# A helical minibinder and an HxlR-type target, variant by variant

The starting design was a 74-residue helical minibinder with no settled position on its target, an HTH hxlR-type domain-containing protein from Bacillota. Every structure and outcome described here was computed, and none was measured.

Target sequence, which may be one domain of the protein: MIETHYDCPCLEKCPLNYAMSIIGGKWKMQIICALNNKGTLRYNELRRKMDKISNTVLAASLRELEEEGLVTRKVYMEVPIKVEYATTELCDKLMPILEGLSDWGEELMAARGLPTIAEVKEEQGGPRE

Starting binder: SPDEEDDRLLEGFAIAVAMTEYLMKHEGMTARQALDEVERLYEEIGFSQGPRVMAEARKYFRERRRLAGLPPDQ

Co-folded model of the target and the binder:
Amino acid sequence: MIETHYDCPCLEKCPLNYAMSIIGGKWKMQIICALNNKGTLRYNELRRKMDKISNTVLAASLRELEEEGLVTRKVYMEVPIKVEYATTELCDKLMPILEGLSDWGEELMAARGLPTIAEVKEEQGGPRE
Amino acid sequence: SPDEEDDRLLEGFAIAVAMTEYLMKHEGMTARQALDEVERLYEEIGFSQGPRVMAEARKYFRERRRLAGLPPDQ
């Protein structure tokens, strides 16, 4: 048996489970990806990218990400007032890990005959927007 | 324009939530006290959408409190 680079603990305090408890859920990954891809975004820009999310759920998700140190919140101006969000250094360290997981997922999907991202975009018939 | 009005409502809501949470955490205010303070600030700076924004912010904090199993804040 080839030695692995990861010893999965069978203990109550699994680091993998802990990481998933922080970034899991329906919306947190989408928020992180939007901020990583677009940089600093205003609340209204995030809200419009998160199709069908309520203000309550988006605000709660952002608060949790801020408490975990993955996102920062900056408040500007009095009128018009603005709030901006950006990833932190901790979140930036997370992004290559997520990209690797995404790469693995695409390889697995291709091996199983599932449509790739490129194939789905081709069937939708066009460039972005 | 409708899109500009929506943007102002969304921005105002986000700031109201952020300021309320800051006051609760760092000034020891209840949610009601903090929301009242944010509303006063919006009135002071003349934010025309302030009343709508504060209604949404109060709704958000009532729902968060309810989901946490806490009694209604007065």
């Amino acid at each position: 048996m080839i030695e692995t680079h990861y010893d999965c603990p069978c203990l109550e305090k699994c680091p993998l489970n802990y990481a998933m408890s922080i970034i899991g859920g329906k919306w947190k990954m989408q928020i992180i990806c939007a901020l990583n891809n677009k940089g600093t975004l205003r609340y209204n820009e995030l809200r419009r990218k998160m199709d069908k999310i309520s203000n309550t759920v988006l605000a709660a998700s952002l608060r949790e990400l801020e408490e975990e140190g993955l996102v920062t919140r900056k408040v500007y101006m009095e009128v018009p007032i603005k709030v901006e969000y950006a990833t932190t250094e901790l979140c930036d360290k997370l992004m290559p890990i997520l990209e690797g997981l995404s790469d693995w997922g695409e390889e697995l999907m291709a091996a199983r005959g599932l449509p790739t991202i490129a194939e789905v975009k081709e069937e939708q018939g066009g460039p972005r927007e | 324009s409708p899109d500009e009005e929506d943007d102002r409502l969304l921005e105002g809501f986000a700031i109201a939530v952020a300021m309320t949470e800051y006051l609760m955490k760092h000034e020891g205010m209840t949610a009601r006290q903090a929301l009242d303070e944010v509303e006063r600030l919006y009135e002071e700076i003349g934010f025309s959408q302030g009343p709508r924004v504060m209604a949404e912010a109060r709704k958000y904090f009532r729902e968060r409190r309810r989901l946490a199993g806490l009694p209604p804040d007065q």

Each variant was built from, and compared with, the best design so far, called the reference. The starting design was the first reference.

## The middle of helix 1

With A14→I and I15→E introduced together, the predicted affinity of the binder for the target fell. One substitution added branched bulk to helix 1, and the other put a charge in place of a hydrophobic side chain. Neither design could be placed reliably on the target, so contacts could not explain the loss or assign it to either substitution. Both were dropped.

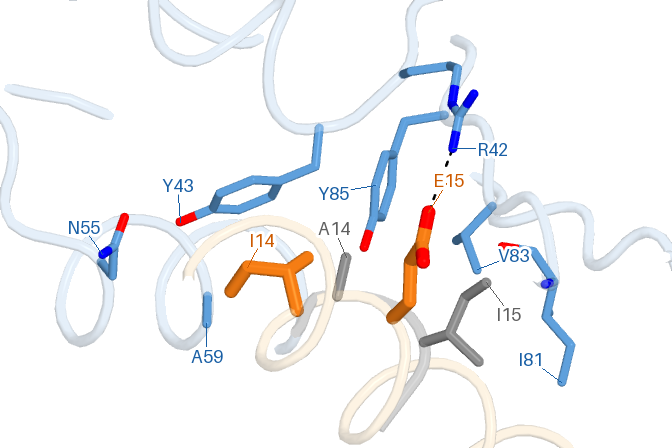
A14→I and I15→E are shown with target residues including Y43, I81 and V83, with old side chains in gray, new ones in orange and the target's residues in blue. In every panel, a dashed line is a polar contact in that particular model; some don't hold up in repeat predictions, and the text doesn't count them.

For predicted binding to the target, L10→V was inconsequential. Valine kept this helix 1 position hydrophobic while shortening it by one carbon. The binder's placement remained uncertain, leaving no contacts to compare, and the reference kept its leucine.

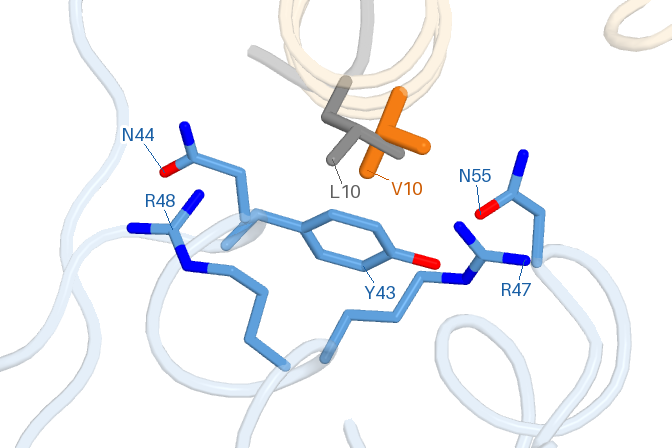
L10→V is shown with target Y43, N44, R47, R48 and N55.

The takeaway for A14→L was that modelled binding deteriorated. Again there was no dependable pose to interpret, but this time position 14 had changed alone. Leucine is generally comfortable in a helix, so its size was a likelier problem than its effect on the backbone. Alanine stayed.

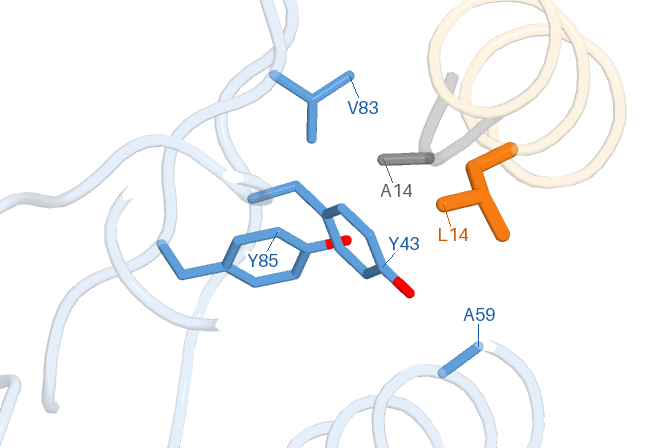
A14→L is shown with target Y43, A59, V83 and Y85.

With E11→D introduced, predicted affinity rose. The binder now took up a well-defined position, in which D11 on helix 1 formed a salt bridge with R42 in a target loop and rested against target N44 in the adjoining helix.

Aspartate carries the same charge as glutamate on a side chain one methylene shorter, so the benefit probably came from geometry or reduced flexibility. That remained an inference, because E11 had no reliable contacts for comparison. This variant became the reference.

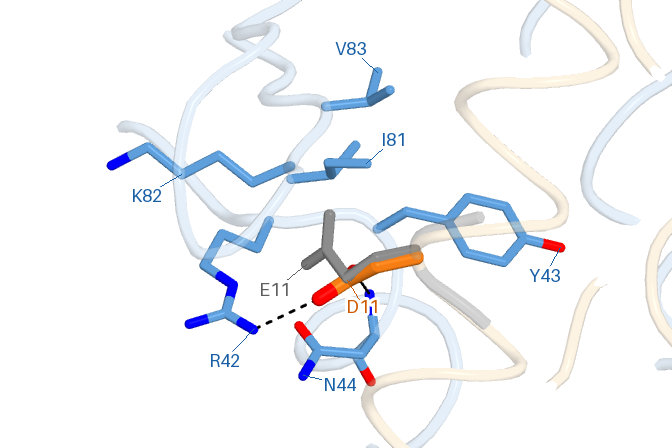
E11→D is shown with target residues including R42, Y43 and N44.

For computed binding, the combination of D3→E and D11→W was very harmful. In the reference, D3 near the start of helix 1 only grazed target R48, while D11 engaged target R42 and N44. The variant had no settled pose. Exchanging a small, charge-paired acid for a bulky neutral ring seemed the likelier cause, although the substitutions were not separated here. Neither was kept.

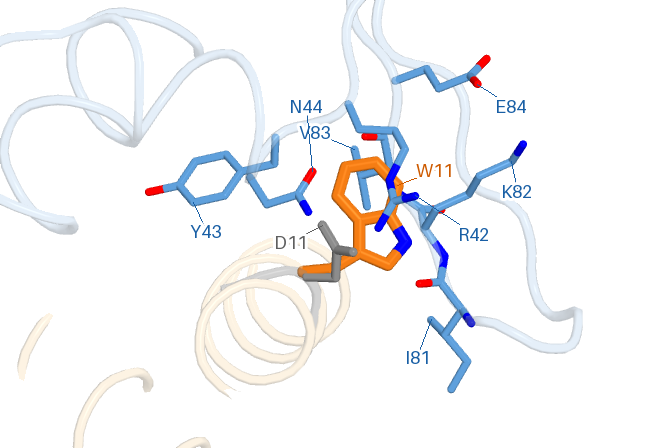
D11→W is laid onto the earlier design's pose, with target residues including R42, Y43 and N44.

## Around target N55, A59 and R73

The verdict on F13→S was that predicted binding deteriorated sharply. From helix 1, the ring of F13 had lain against target Y43, N55 and A59, and with serine the binder could no longer be placed with confidence. A small polar side chain presumably could not cover the surface that the broad, nonpolar ring had buried. F13 was retained.

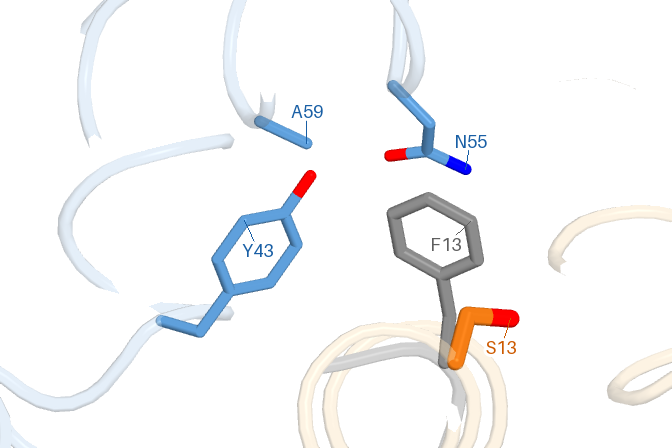
F13→S is laid onto the earlier design's pose, with target Y43, N55 and A59.

With E56→N introduced into binder helix 3, the expected affinity fell. E56 had only brushed target N55, yet the variant lost its defined pose. So light a contact did not readily explain the result. The loss of negative charge near an arginine-rich surface may have mattered, as may asparagine's weaker tendency to form helices. The reference kept E56.

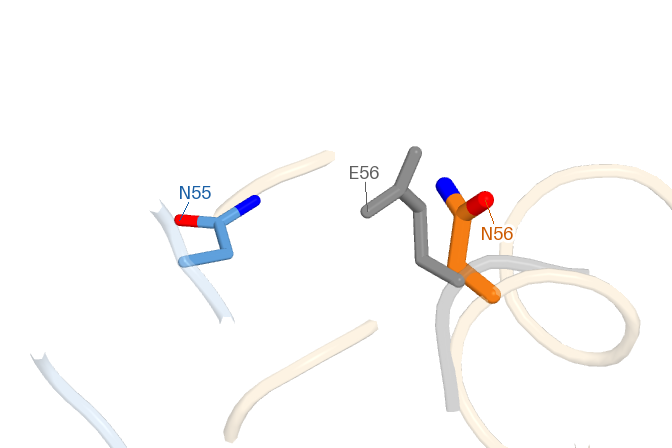
E56→N is shown with target N55.

For predicted binding, E21→Y was severely harmful. E21, farther along helix 1, had formed a salt bridge with R73 on a target strand, whereas the tyrosine variant had no reliable placement. Tyrosine can form hydrogen bonds and stack against arginine, but it supplies no opposite charge, which suggested that charge pairing mattered here. The substitution was discarded.

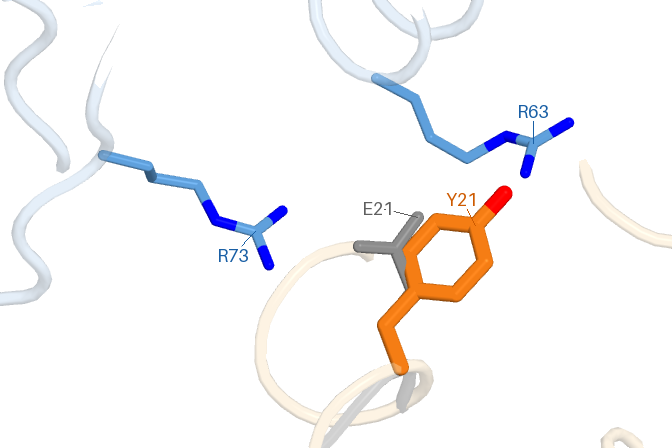
E21→Y is laid onto the earlier design's pose, with target R63 and R73.

The takeaway for F13→L was that computed binding deteriorated greatly. As with serine, the packing of helix 1 against target Y43, N55 and A59 gave way to an uncertain pose. Leucine is hydrophobic, so the two results together implied that a greasy side chain was not enough: the site probably needed the reach and flat shape of the ring. F13 again stayed.

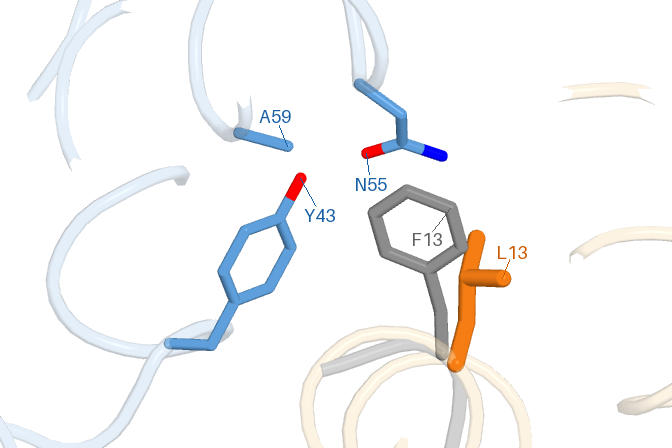
F13→L is shown with target Y43, N55 and A59.

## Helices 2 and 3

With R64→M introduced into helix 3, the binder's predicted affinity rose. Binder R64 had pressed against target R63, bringing like charges close together. M64 instead lay against A60 on the same target helix. Methionine is long and flexible like arginine but uncharged, so it plausibly relieved the repulsion while giving the alanine's methyl group a nonpolar partner. M64 joined D11 in the reference.

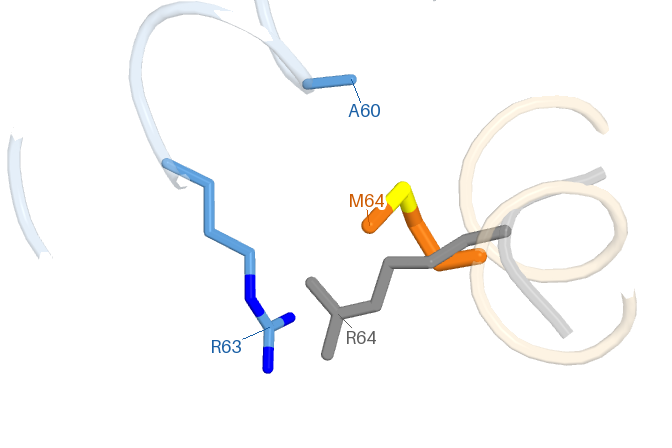
R64→M is shown with target A60 and R63.

For modelled binding, L41→Y was beneficial. L41 on helix 2 had made no consistent contact with the target, whereas tyrosine reached I81 in a target loop. The longer aromatic side chain apparently spanned a gap that leucine could not, adding hydrophobic packing. Y41 was carried forward.

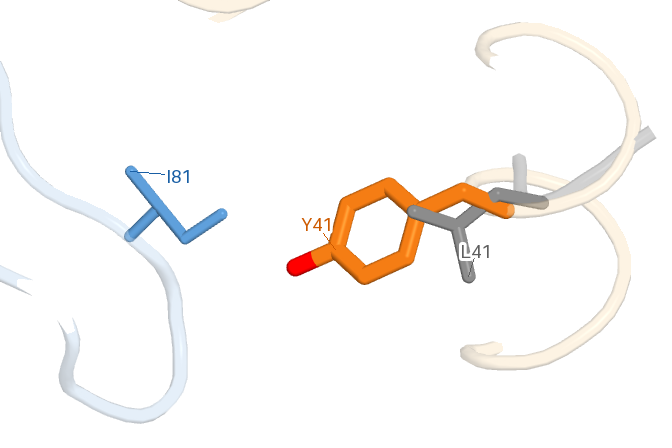
L41→Y is shown with target I81.

## Helix 1 against target Y43 to R48

The result for D3→W with A14→M was that predicted binding deteriorated badly. In the current reference, D3 made a backbone hydrogen bond to target R48, while W3 packed against that arginine instead. A14 had touched only target Y43, but M14 also reached target A59, V83 and Y85. Binder D7 gained a hydrogen bond to target N44 as well.

Added contacts therefore did not guarantee a better design. Crowding at position 14 would fit the earlier losses in variants carrying leucine or isoleucine there, but the tryptophan could also have contributed. Neither substitution was kept.

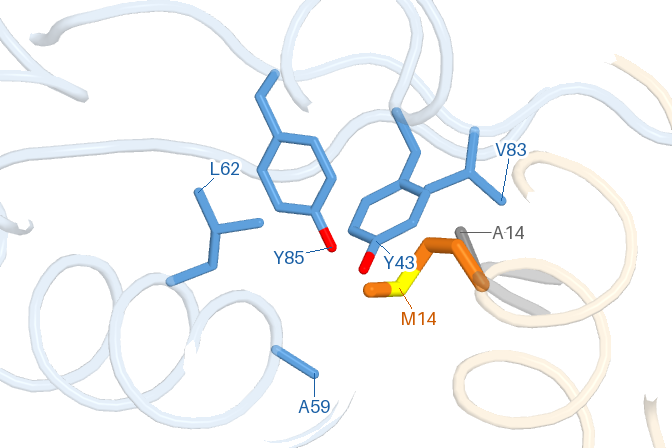
A14→M is shown with target Y43, A59, L62, V83 and Y85.

With D3→E introduced alone, predicted affinity held steady. The backbone hydrogen bond to target R48 persisted, as might be expected of an interaction that depends little on side-chain length. Although the reference had changed in the meantime, this result pointed further toward D11→W as the cause of the earlier loss when the two were paired. D3 remained.

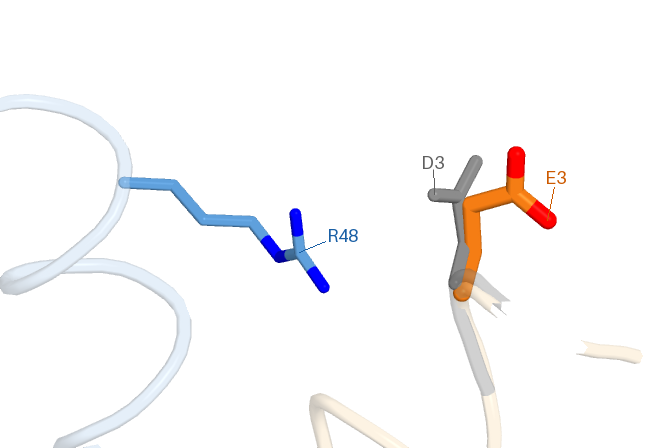
D3→E is shown with target R48.

For expected binding, D7→P together with L10→A was very harmful. D7 had rested on target N44 and formed a salt bridge with target R48, but proline scarcely reached N44. L10 had lain across target Y43, N44 and R47, and alanine fell short of R47. Binder D3 also lost its backbone hydrogen bond to target R48.

Proline lacks both the charge of aspartate and the amide hydrogen used in helical bonding, so it may have disturbed the start of helix 1 while alanine thinned the packing. Their shares of the loss could not be separated, and both were dropped.

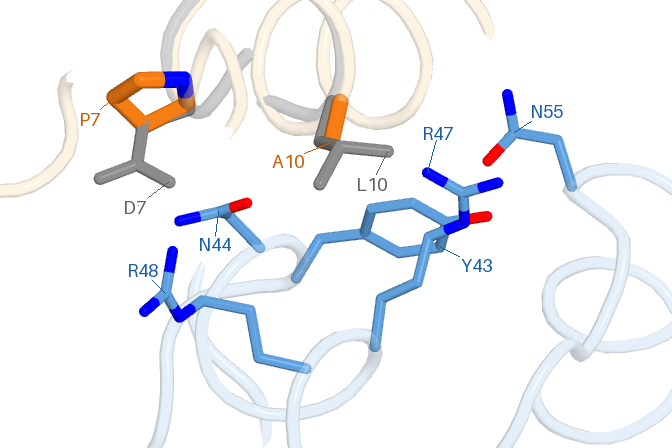
D7→P and L10→A are shown with target Y43, N44, R47, R48 and N55.

The takeaway for L10→Y was that modelled binding held steady. Tyrosine kept leucine's contacts with target Y43, N44 and R47 and extended to target N55. Nearby, binder D6 gained a hydrogen bond to target N44 and salt bridges with target R47 and R48. In exchange, binder D7 and D11 lost their packing against N44, and D11 lost a hydrogen bond it had made to that residue in the reference. The gains and losses appeared to cancel, and L10 stayed.

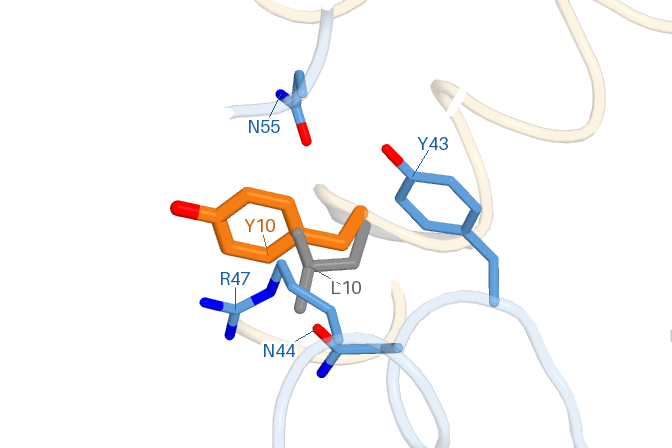
L10→Y is shown with target Y43, N44, R47 and N55.

## Helix 1 from position 13 to position 25

With F13→D and E21→L introduced, computed affinity fell steeply. The reference had F13 against target Y43, N55 and A59 and E21 paired with target R73, while the variant had no trustworthy pose. It put a charge where a ring had packed and a hydrocarbon where a charge had paired. Given the earlier single substitutions at these positions, either change might have been damaging alone. Neither was retained.

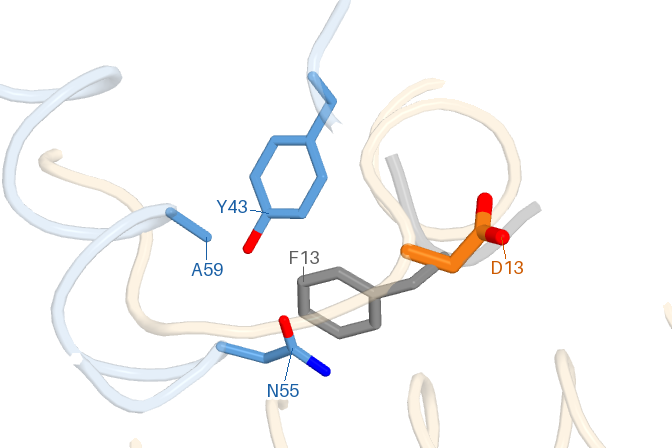
F13→D is laid onto the earlier design's pose, with target Y43, N55 and A59.

For predicted binding, I15→A together with K25→E was beneficial. I15 had touched target I81 and V83, and alanine kept only the contact with I81. K25 had had no regular partner, whereas E25 formed a salt bridge with target R63. Elsewhere, binder D11 gained a hydrogen bond to the backbone of target Y43, and binder I45 on helix 2 settled against target V79 and P80.

The charge reversal suited the target's basic surface, and the smaller residue at position 15 may have let the target loop approach helix 2. Neither substitution was tested alone, so the credit belonged to the pair, and both entered the reference.

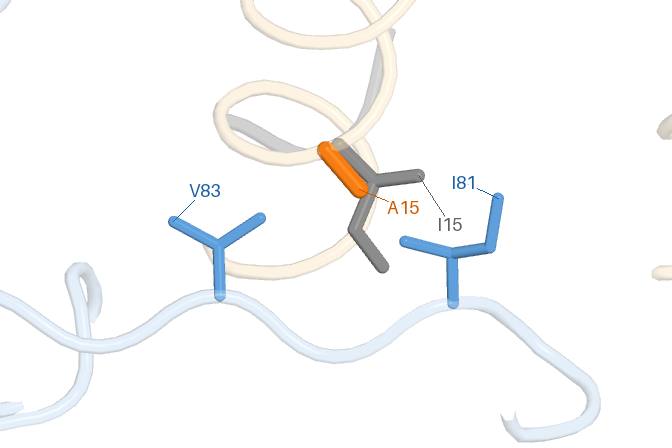
I15→A is shown with target I81 and V83.

## The interface as a whole

The best design carried E11→D, I15→A, K25→E, L41→Y and R64→M. It was predicted to bind far better than the starting design, with a confidently modelled interface.

Final binder: SPDEEDDRLLDGFAAAVAMTEYLMEHEGMTARQALDEVERYYEEIGFSQGPRVMAEARKYFREMRRLAGLPPDQ

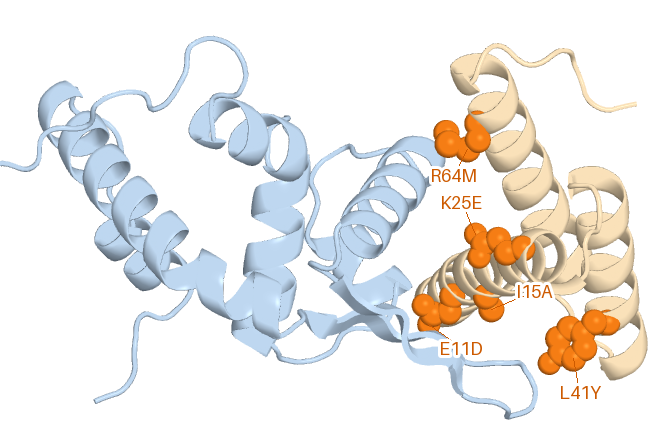
The whole final complex is shown with the target in pale blue, the binder in pale orange and the side chains that differ from the start as orange spheres.

The predictions favored a binder that met the target's arginines with acidic side chains along helix 1. Binder D7 paired with target R48, D11 with R42, E21 with R63 and R73, and E25 with R63. Length appeared to matter at position 11, where aspartate outperformed glutamate, while position 3 accepted either acid.

Between these charges, the models favored closely fitted packing around target Y43. Binder position 13 did best with phenylalanine and position 14 with alanine. Position 10 was more permissive, since valine and tyrosine each matched leucine in the designs where they were tried.

The other helices widened the modelled interface. Binder Y41 packed against target I81 and hydrogen-bonded to its backbone, while binder I45, along with A15 and M19 from helix 1, added nonpolar contacts to the same loop. On helix 3, binder E56 hydrogen-bonded to target N55, and binder Y60, E63 and M64 together covered target T56, A59 and A60. An aromatic side chain was favored at position 41, glutamate at 56 and uncharged methionine at 64.

The predictions argued against enlarging binder A14, giving up the ring of F13, removing the acids at positions 11 and 21, or placing a positive charge beside target R63. They also disfavored proline at binder position 7 combined with alanine at position 10.